The starting design is a 116-residue nanobody directed at bacterial 5-hydroxyisourate hydrolase.

Target sequence: MSLSTHVLDSARGRPAAGVPVRLESRKQDGWVPVAEATTDDDGRVREFVTDGPPEGVHRLVFDTETYFAGTRAFYPEVVVTFQITDAAEHHHVPLLLSPFAYSTYRGS

Starting design: QLQLVESGGGLVQAGGSMRLSCAASGSSSSIYHGWHRQAPGKQRELVAAIINGQILYDDSVKGRFTISRDNTKNTVYLQMNSLKVEDTAVYYCARVIPSPDPRFYWGQGTQVTVSS

Predicted complex (target, then binder):
């Protein structure tokens, strides 16, 4: 199955297009790069890798410094670490983002 | 289906106060409750928001405006004090519903006019 994200810009009230995002997998206490993408005009990455990542611990690293360039903001990046226990499921990781706060949860 | 209805707008003199309300119909968990405004010739901008219980204000209104919510009435308020002519705008309430996928829902807007 796939792994996806959806980034909304809560300060502007619209999708956050153009956010660079990295997917990394945890290996032996380190992080291995798996994929890179940029959110589309609807604020989405629809799948990071074909057939999704395997069971294990992964993280999405959102380059919010690039997204907020020229705007006063607190988070140069947002790192969301999560665990996949059933690789046959779809995993969706939305991010509600503003310059001084963010929220995330497991979507569907 | 979630619908948002703003009320409380109108004409007020500079230095005055006004309270806006945003009532929601439809049952939903929200992770974002916001007030945005659009002045003539400008883009819609954030005024104040509650994001998972945390409150944010735009610098231009901090100290003068207060956002609050009444969970039992599914209503969000914007108390506006010490109003200035530059606060004149259409005020829109917004919510983000997190499931199945987050998206913004907007009210129709209410006009606030501050006269000098």
């Amino acid at each position: 199955m796939s792994l996806s994200t959806h980034v909304l810009d809560s300060a502007r009230g619209r999708p956050a297009a153009g956010v660079p995002v990295r997917l990394e997998s945890r290996k032996q206490d380190g992080w291995v790069p798996v994929a890179e993408a940029t959110t589309d005009d609807d604020g989405r990455v629809r799948e990071f890798v074909t057939d999704g990542p395997p069971e294990g611990v992964h993280r999405l690293v959102f380059d919010t410094e690039t997204y907020f360039a020229g705007t006063r903001a607190f988070y140069p990046e947002v790192v969301v670490t999560f665990q996949i226990t059933d690789a046959a499921e779809h995993h969706h990781v939305p991010l509600l983002l503003s310059p001084f706060a963010y929220s995330t949860y497991r979507g569907s | 289906q979630l619908q948002l209805v703003e009320s409380g707008g109108g004409l007020v003199q500079a230095g005055g106060s006004m309270r806006l309300s945003c009532a929601a119909s439809g049952s939903s968990s929200s992770i974002y409750h916001g007030w945005h405004r659009q002045a003539p010739g400008k883009q819609r901008e954030l005024v104040a928001a509650i994001i998972n219980g945390q409150i944010l204000y735009d610098d231009s209104v901090k100290g003068r405006f207060t956002i609050s919510r009444d969970n039992t009435k599914n209503t969000v308020y914007l108390q506006m004090n010490s109003l200035k002519v530059e606060d004149t705008a259409v005020y829109y309430c917004a919510r983000v519903i997190p499931s199945p996928d987050p998206r913004f829902y907007w009210g129709q807007g209410t006009q606030v006019t501050v006269s000098s």

Every structure and every effect on binding here is a computational prediction, not a measurement. Residues are numbered sequentially along each chain, without an antibody scheme.

CDR3 supplies much of the interface. Binder F104 lies against target L8, D9, S10, G13 and R14, while binder D101 forms a salt bridge with target R44. In CDR1, binder I31 and Y32 rest on target L96, and in CDR2, binder N52 hydrogen-bonds to target S103. The framework adds a salt bridge from binder D59 to target R72.

Each mutant is made from, and compared with, the best binder so far, called the parent sequence.

## Mutant 1

I to M at position 51 is predicted to be favorable. In CDR2, isoleucine only grazes the target, whereas methionine settles against target L96, A101 and Y102. Binder L56 also gains contact with target A101. An unbranched beta carbon may help the side chain reach this hydrophobic patch. The mutant becomes the parent sequence.

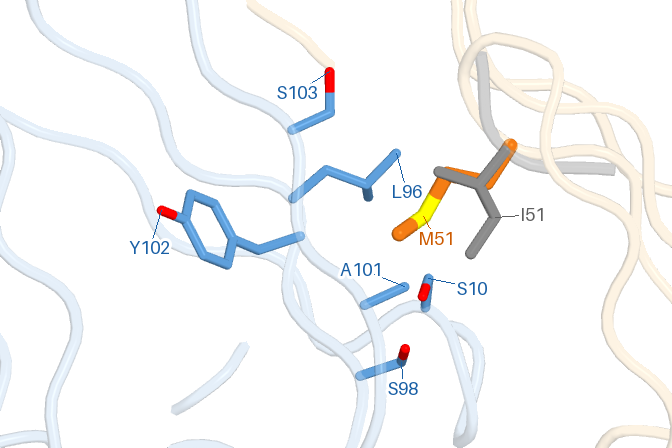
I to M at position 51, old side chain gray and new orange, with target residues including L96, A101 and Y102 in blue. The close-ups each come from a single predicted structure, whose polar contacts are dashed; the discussion ignores those that don't recur across predictions.

## Mutant 2

Y to R at position 32 is expected to impair binding severely. Arginine keeps the hydrogen bond to the backbone of target S10 and adds another to that residue, but loses contact with target L96. A flexible, charged chain seems a poor substitute for an aromatic ring here, so tyrosine stays.

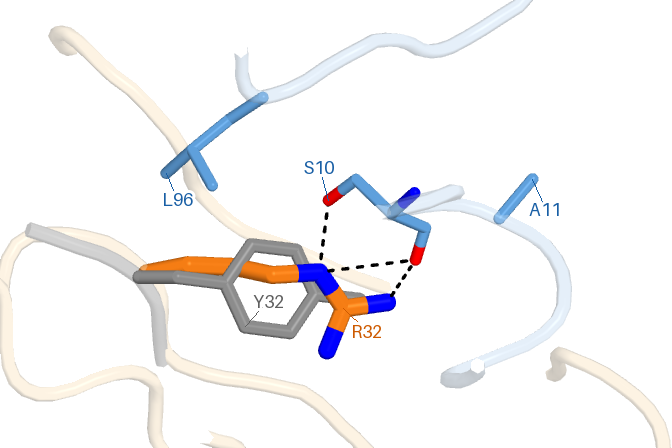
Y to R at position 32, beside target S10, A11 and L96.

## Mutant 3

Y to N at position 32 and F to N at position 104 render the modelled binder far less sticky. No reliable pose emerges. Losing two interface rings plausibly removes too much packing surface, and neither mutation is kept.

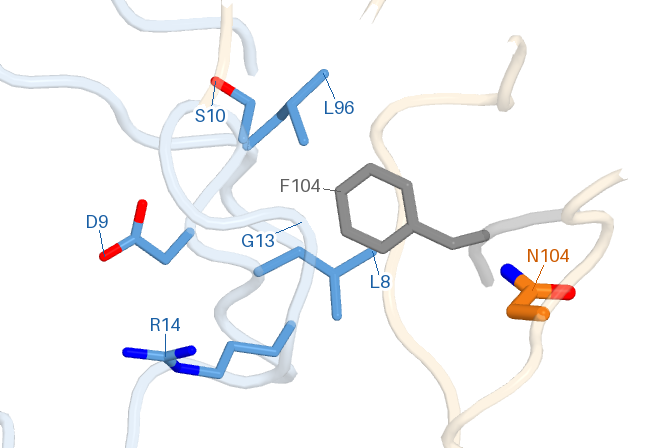
F to N at position 104, laid onto the parent's pose near target L8, S10 and R14.

## Mutant 4

For D to H at position 101, the computed call is unfavorable. Histidine still hydrogen-bonds to target H92, but gives up the hydrogen bond to target H6 and merely rests against target R44. The missing salt bridge is a likely cost, and aspartate is retained.

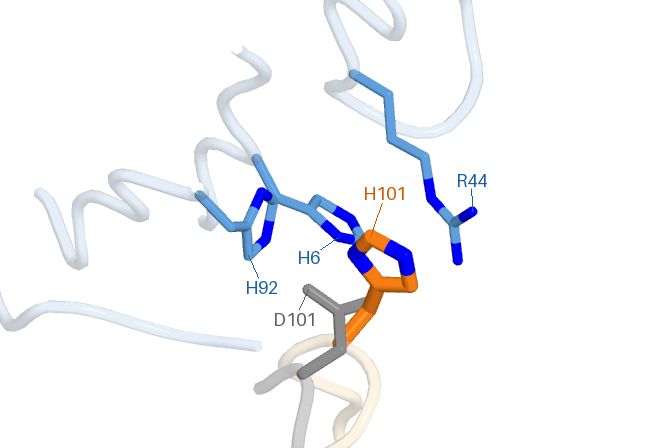
D to H at position 101, with target H6, R44 and H92.

## Mutant 5

With L to I at position 56, P to N at 98, R to G at 103 and F to Y at 104, predicted binding becomes much weaker. In the parent, binder P98 meets target Y105, and binder F104 covers a broad patch. The mutant cannot be placed confidently, leaving the cause unresolved, and is dropped.

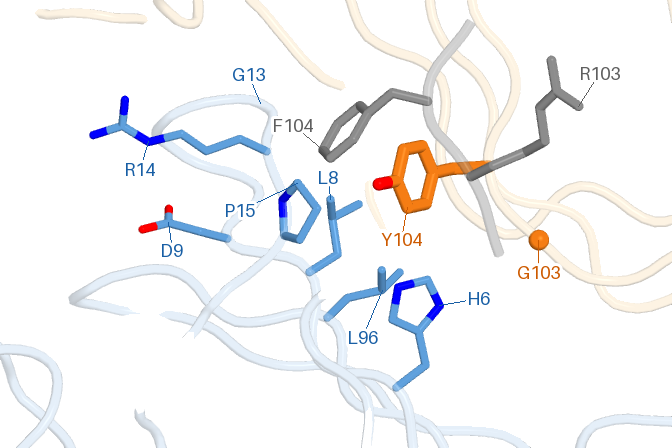
F to Y at position 104 and R to G at 103, near target L8, G13 and R14.

## Mutant 6

Y to L at position 32, M to T at 51, P to E at 100 and D to I at 101 are predicted to be strongly unfavorable. The pose is uncertain, though losing a ring, a long hydrophobic chain and the partner of target R44 could each contribute. The parent sequence stands.

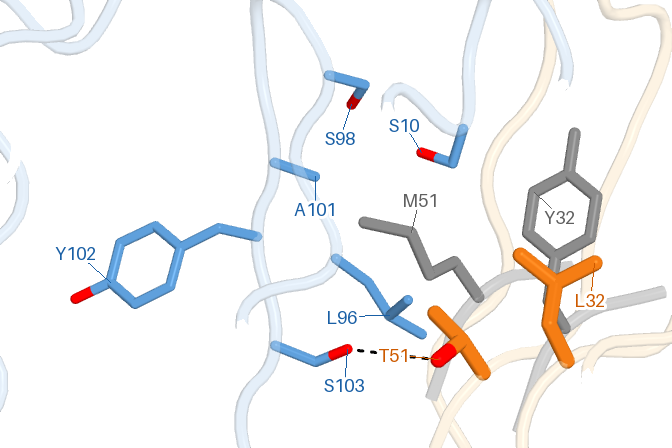
M to T at position 51 and Y to L at 32, near target S10, L96 and Y102.

## Mutant 7

I to L at position 55 and P to E at position 100 are expected to improve binding. Position 55 has no stable target contact before or after. Glutamate trades proline's backbone hydrogen bond with target S108 for packing against target G107 and S108.

The hydrogen bond to target Y105 also passes from binder P98 to S99, and binder D101 loses its bond to target H92. CDR3 may be resettling once freed of a rigid proline, although neither mutation is tested alone. Both enter the parent sequence.

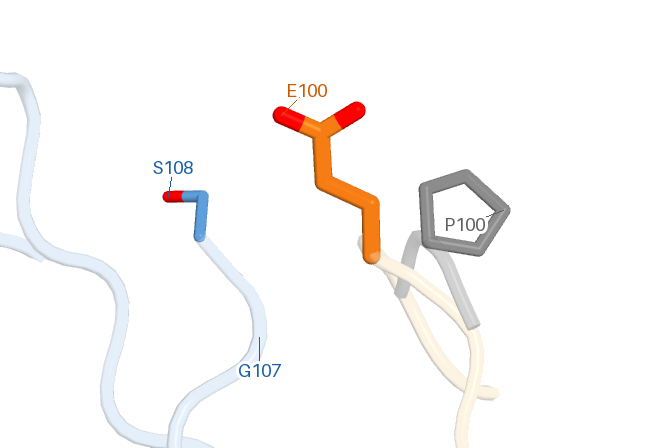
P to E at position 100, beside target G107 and S108.

## Mutant 8

N to G at position 52 leaves the modelled binder about as sticky as before. The hydrogen bond to target S103 disappears, while binder V96 gains contact with target L96. That bond appears dispensable, but the mutation is not adopted here.

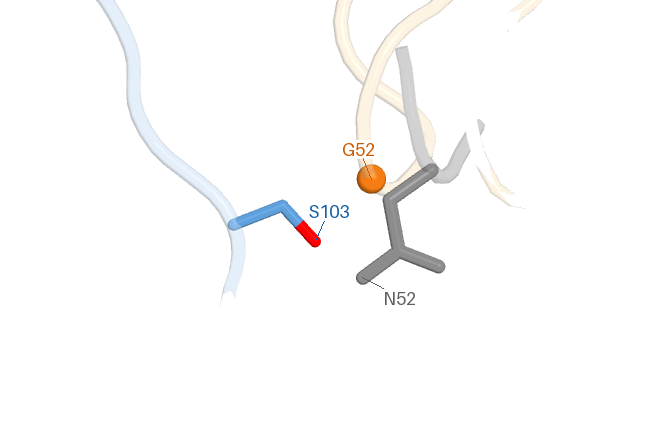
N to G at position 52, beside target S103.

## Mutant 9

For S to D at position 29, the computed call is neutral. Neither residue holds a contact with the target, which presumably explains why CDR1 tolerates the charge. Serine stays.

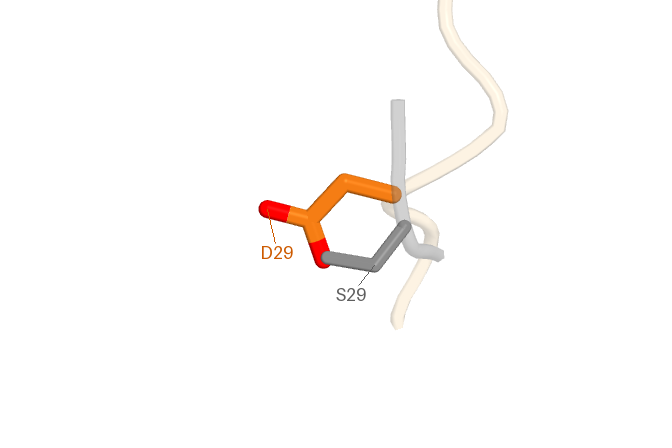
S to D at position 29, with no target residue close enough to draw.

## Mutant 10

Once I to N at position 31, Y to H at 32, L to F at 56 and D to G at 101 are introduced, predicted binding is far weaker. No dependable pose remains. A more polar CDR1 and the loss of the acid facing target R44 are possible causes. All four are discarded.

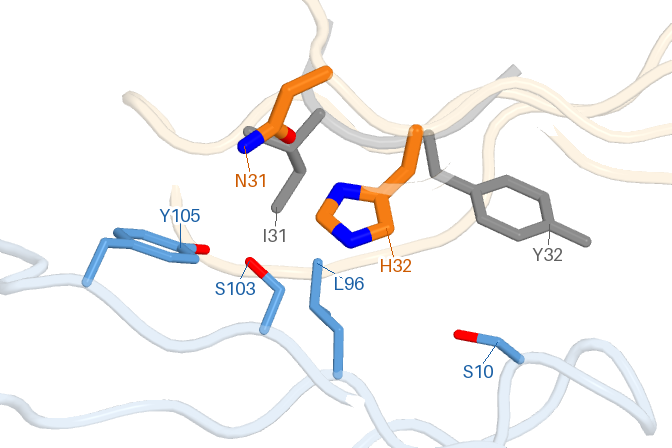
Y to H at position 32 and I to N at 31, near target S10, L96 and Y105.

## Mutant 11

H to A at position 33, M to L at 51, N to G at 52 and E to D at 100 have essentially no predicted effect. Leucine covers methionine's patch plus target S103, and aspartate still touches target S108. These conservative replacements seem to do similar jobs, and the parent sequence is unchanged.

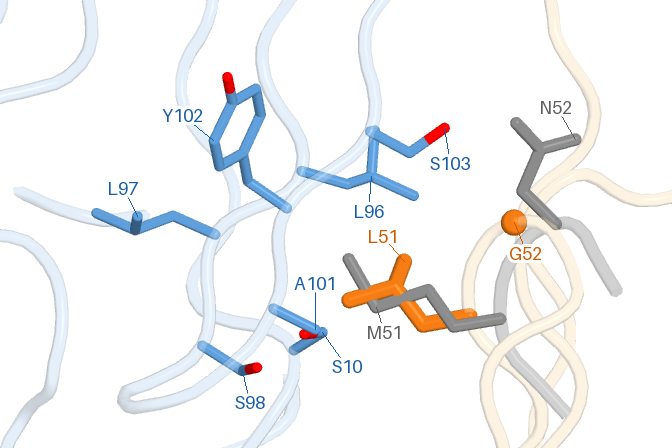
M to L at position 51 and N to G at 52, near target L96, Y102 and S103.

## Mutant 12

Y to T at position 32 is expected to impair binding. Threonine loses both the packing and the hydrogen bond at target S10, and only brushes target L96. It is probably too short to replace the ring, and is not kept.

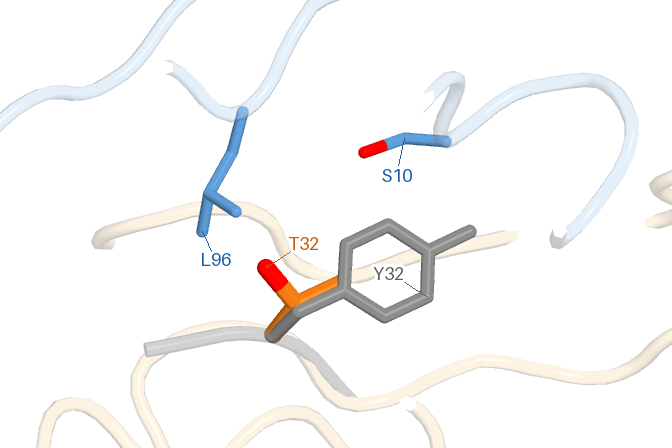
Y to T at position 32, with target S10 and L96.

## Mutant 13

L to V at position 56, V to Y at 96, P to V at 98 and F to Y at 104 make the modelled binder much less sticky. Binder V96 and F104 both touch target L8 in the parent, so enlarging them may cause crowding. Without a trustworthy pose this remains conjecture. The mutant is set aside.

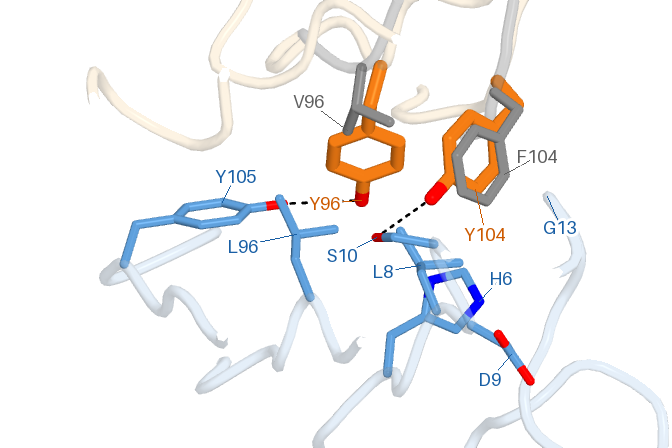
F to Y at position 104 and V to Y at 96, near target L8, S10 and L96.

## Mutant 14

For M to L at position 51, Q to N at 54, S to T at 99 and E to D at 100, the computed call is neutral. Leucine and aspartate behave as in mutant 11, and position 54 makes no lasting contact. Position 99 bonds to target Y105 through its backbone, which threonine also offers. None is carried forward.

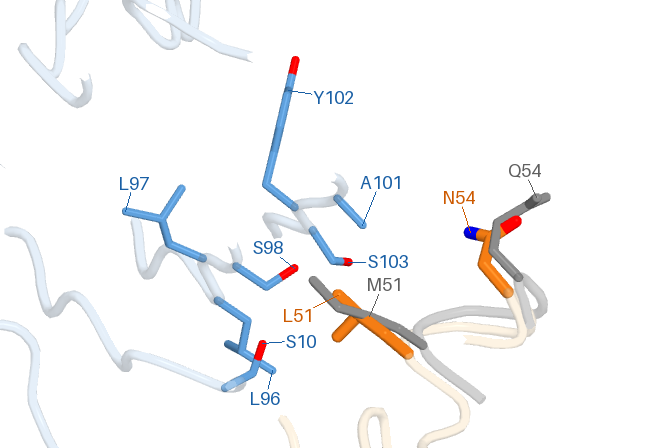
M to L at position 51 and Q to N at 54, near target L96, A101 and Y102.

## Mutant 15

With Y to M at position 32, S to A at 99, R to S at 103 and F to Y at 104, predicted binding becomes far weaker. Both rings that flank target S10 are altered, but the pose is too uncertain to assign a cause. The parent sequence is retained.

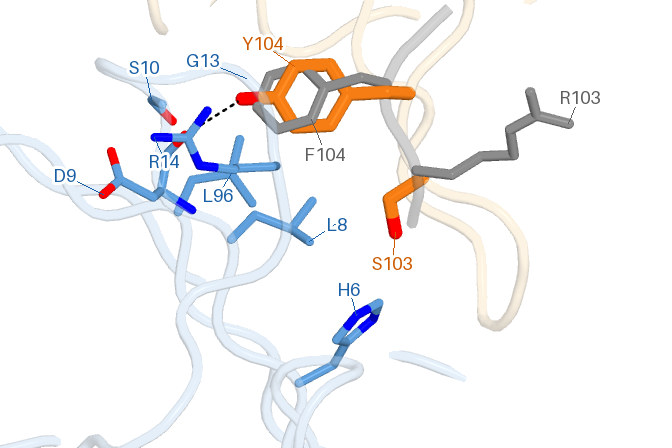
F to Y at position 104 and R to S at 103, near target L8, S10 and R14.

## Mutant 16

V to L at position 96 is predicted to be strongly unfavorable. Leucine keeps contact with target L8 and adds target L96. However, binder L46 loses its backbone hydrogen bond with target A11, and binder P102 leaves target P94. One extra carbon may wedge the surfaces apart, so valine stays.

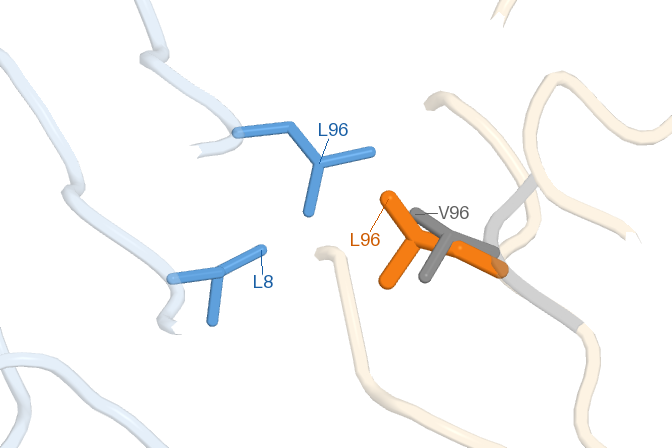
V to L at position 96, with target L8 and L96.

## Mutant 17

I to L at position 31, Y to Q at 32, V to A at 96 and F to Y at 104 are expected to impair binding greatly. All four original residues touch target L8 or L96, so disrupted hydrophobic packing is plausible, though no reliable pose confirms it. The mutant is dropped.

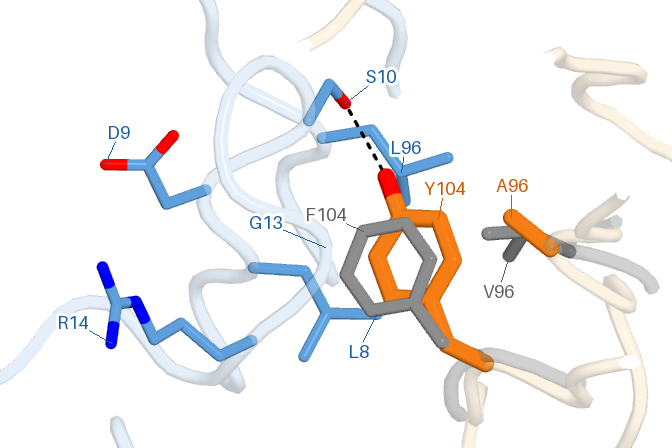
F to Y at position 104 and V to A at 96, near target L8, G13 and L96.

## Mutant 18

S to V at position 30, Y to F at 32, H to E at 33 and N to G at 52 render the modelled binder stickier. Phenylalanine stays against target S10, without tyrosine's hydrogen bond or its contact with target L96. Glycine gives up the bond to target S103, and positions 30 and 33 still lack stable contacts.

Binder I31, H36 and V96 gain packing against target S103, G13 and L96, respectively. A closer overall fit may outweigh the lost bonds, but no single mutation can be credited. All four are kept.

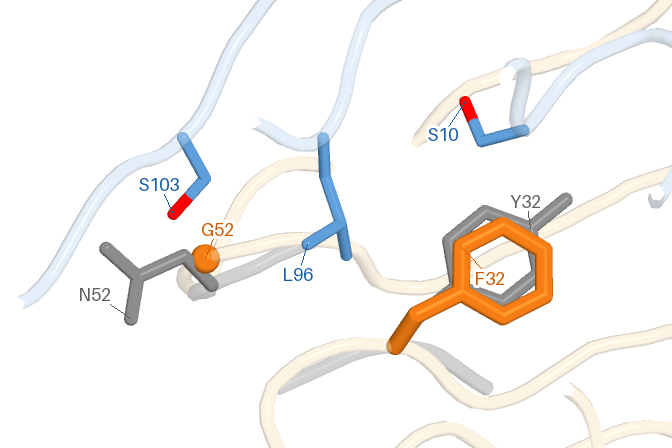
Y to F at position 32 and N to G at 52, near target S10, L96 and S103.

## What this target wants

Mutant 18, which inherits the mutations of mutants 1 and 7, is the best design. It has a confidently modelled interface and is predicted to bind far better than the start.

Final design: QLQLVESGGGLVQAGGSMRLSCAASGSSSVIFEGWHRQAPGKQRELVAAIMGGQLLYDDSVKGRFTISRDNTKNTVYLQMNSLKVEDTAVYYCARVIPSEDPRFYWGQGTQVTVSS

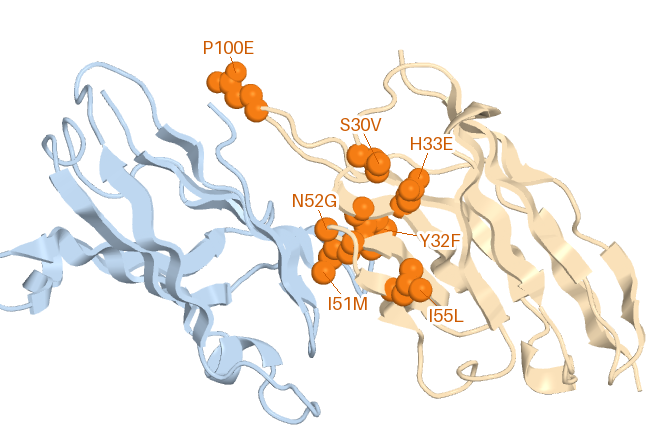
The final complex, target pale blue and binder pale orange, with side chains that differ from the start as orange spheres.

The predictions favor closely fitted hydrophobic side chains around target L8, S10 and L96. On the binder, that means an aromatic ring at position 32, compact valine at 96, and methionine or leucine at 51. Binder I31, P98, P102 and F104 also carry the interface, although none is mutated alone.

Among polar features, the predictions favor aspartate at binder position 101, facing target R44, and accept either acid at 100. The salt bridge from binder D59 to target R72 persists untested, while binder position 52 needs no side chain.

They argue against arginine or threonine at binder position 32, extra bulk at 96 and removing the charge at 101. Every mutant with tyrosine at 104 also fares much worse, though always alongside other mutations. An added contact appears to help only when the surrounding fit survives.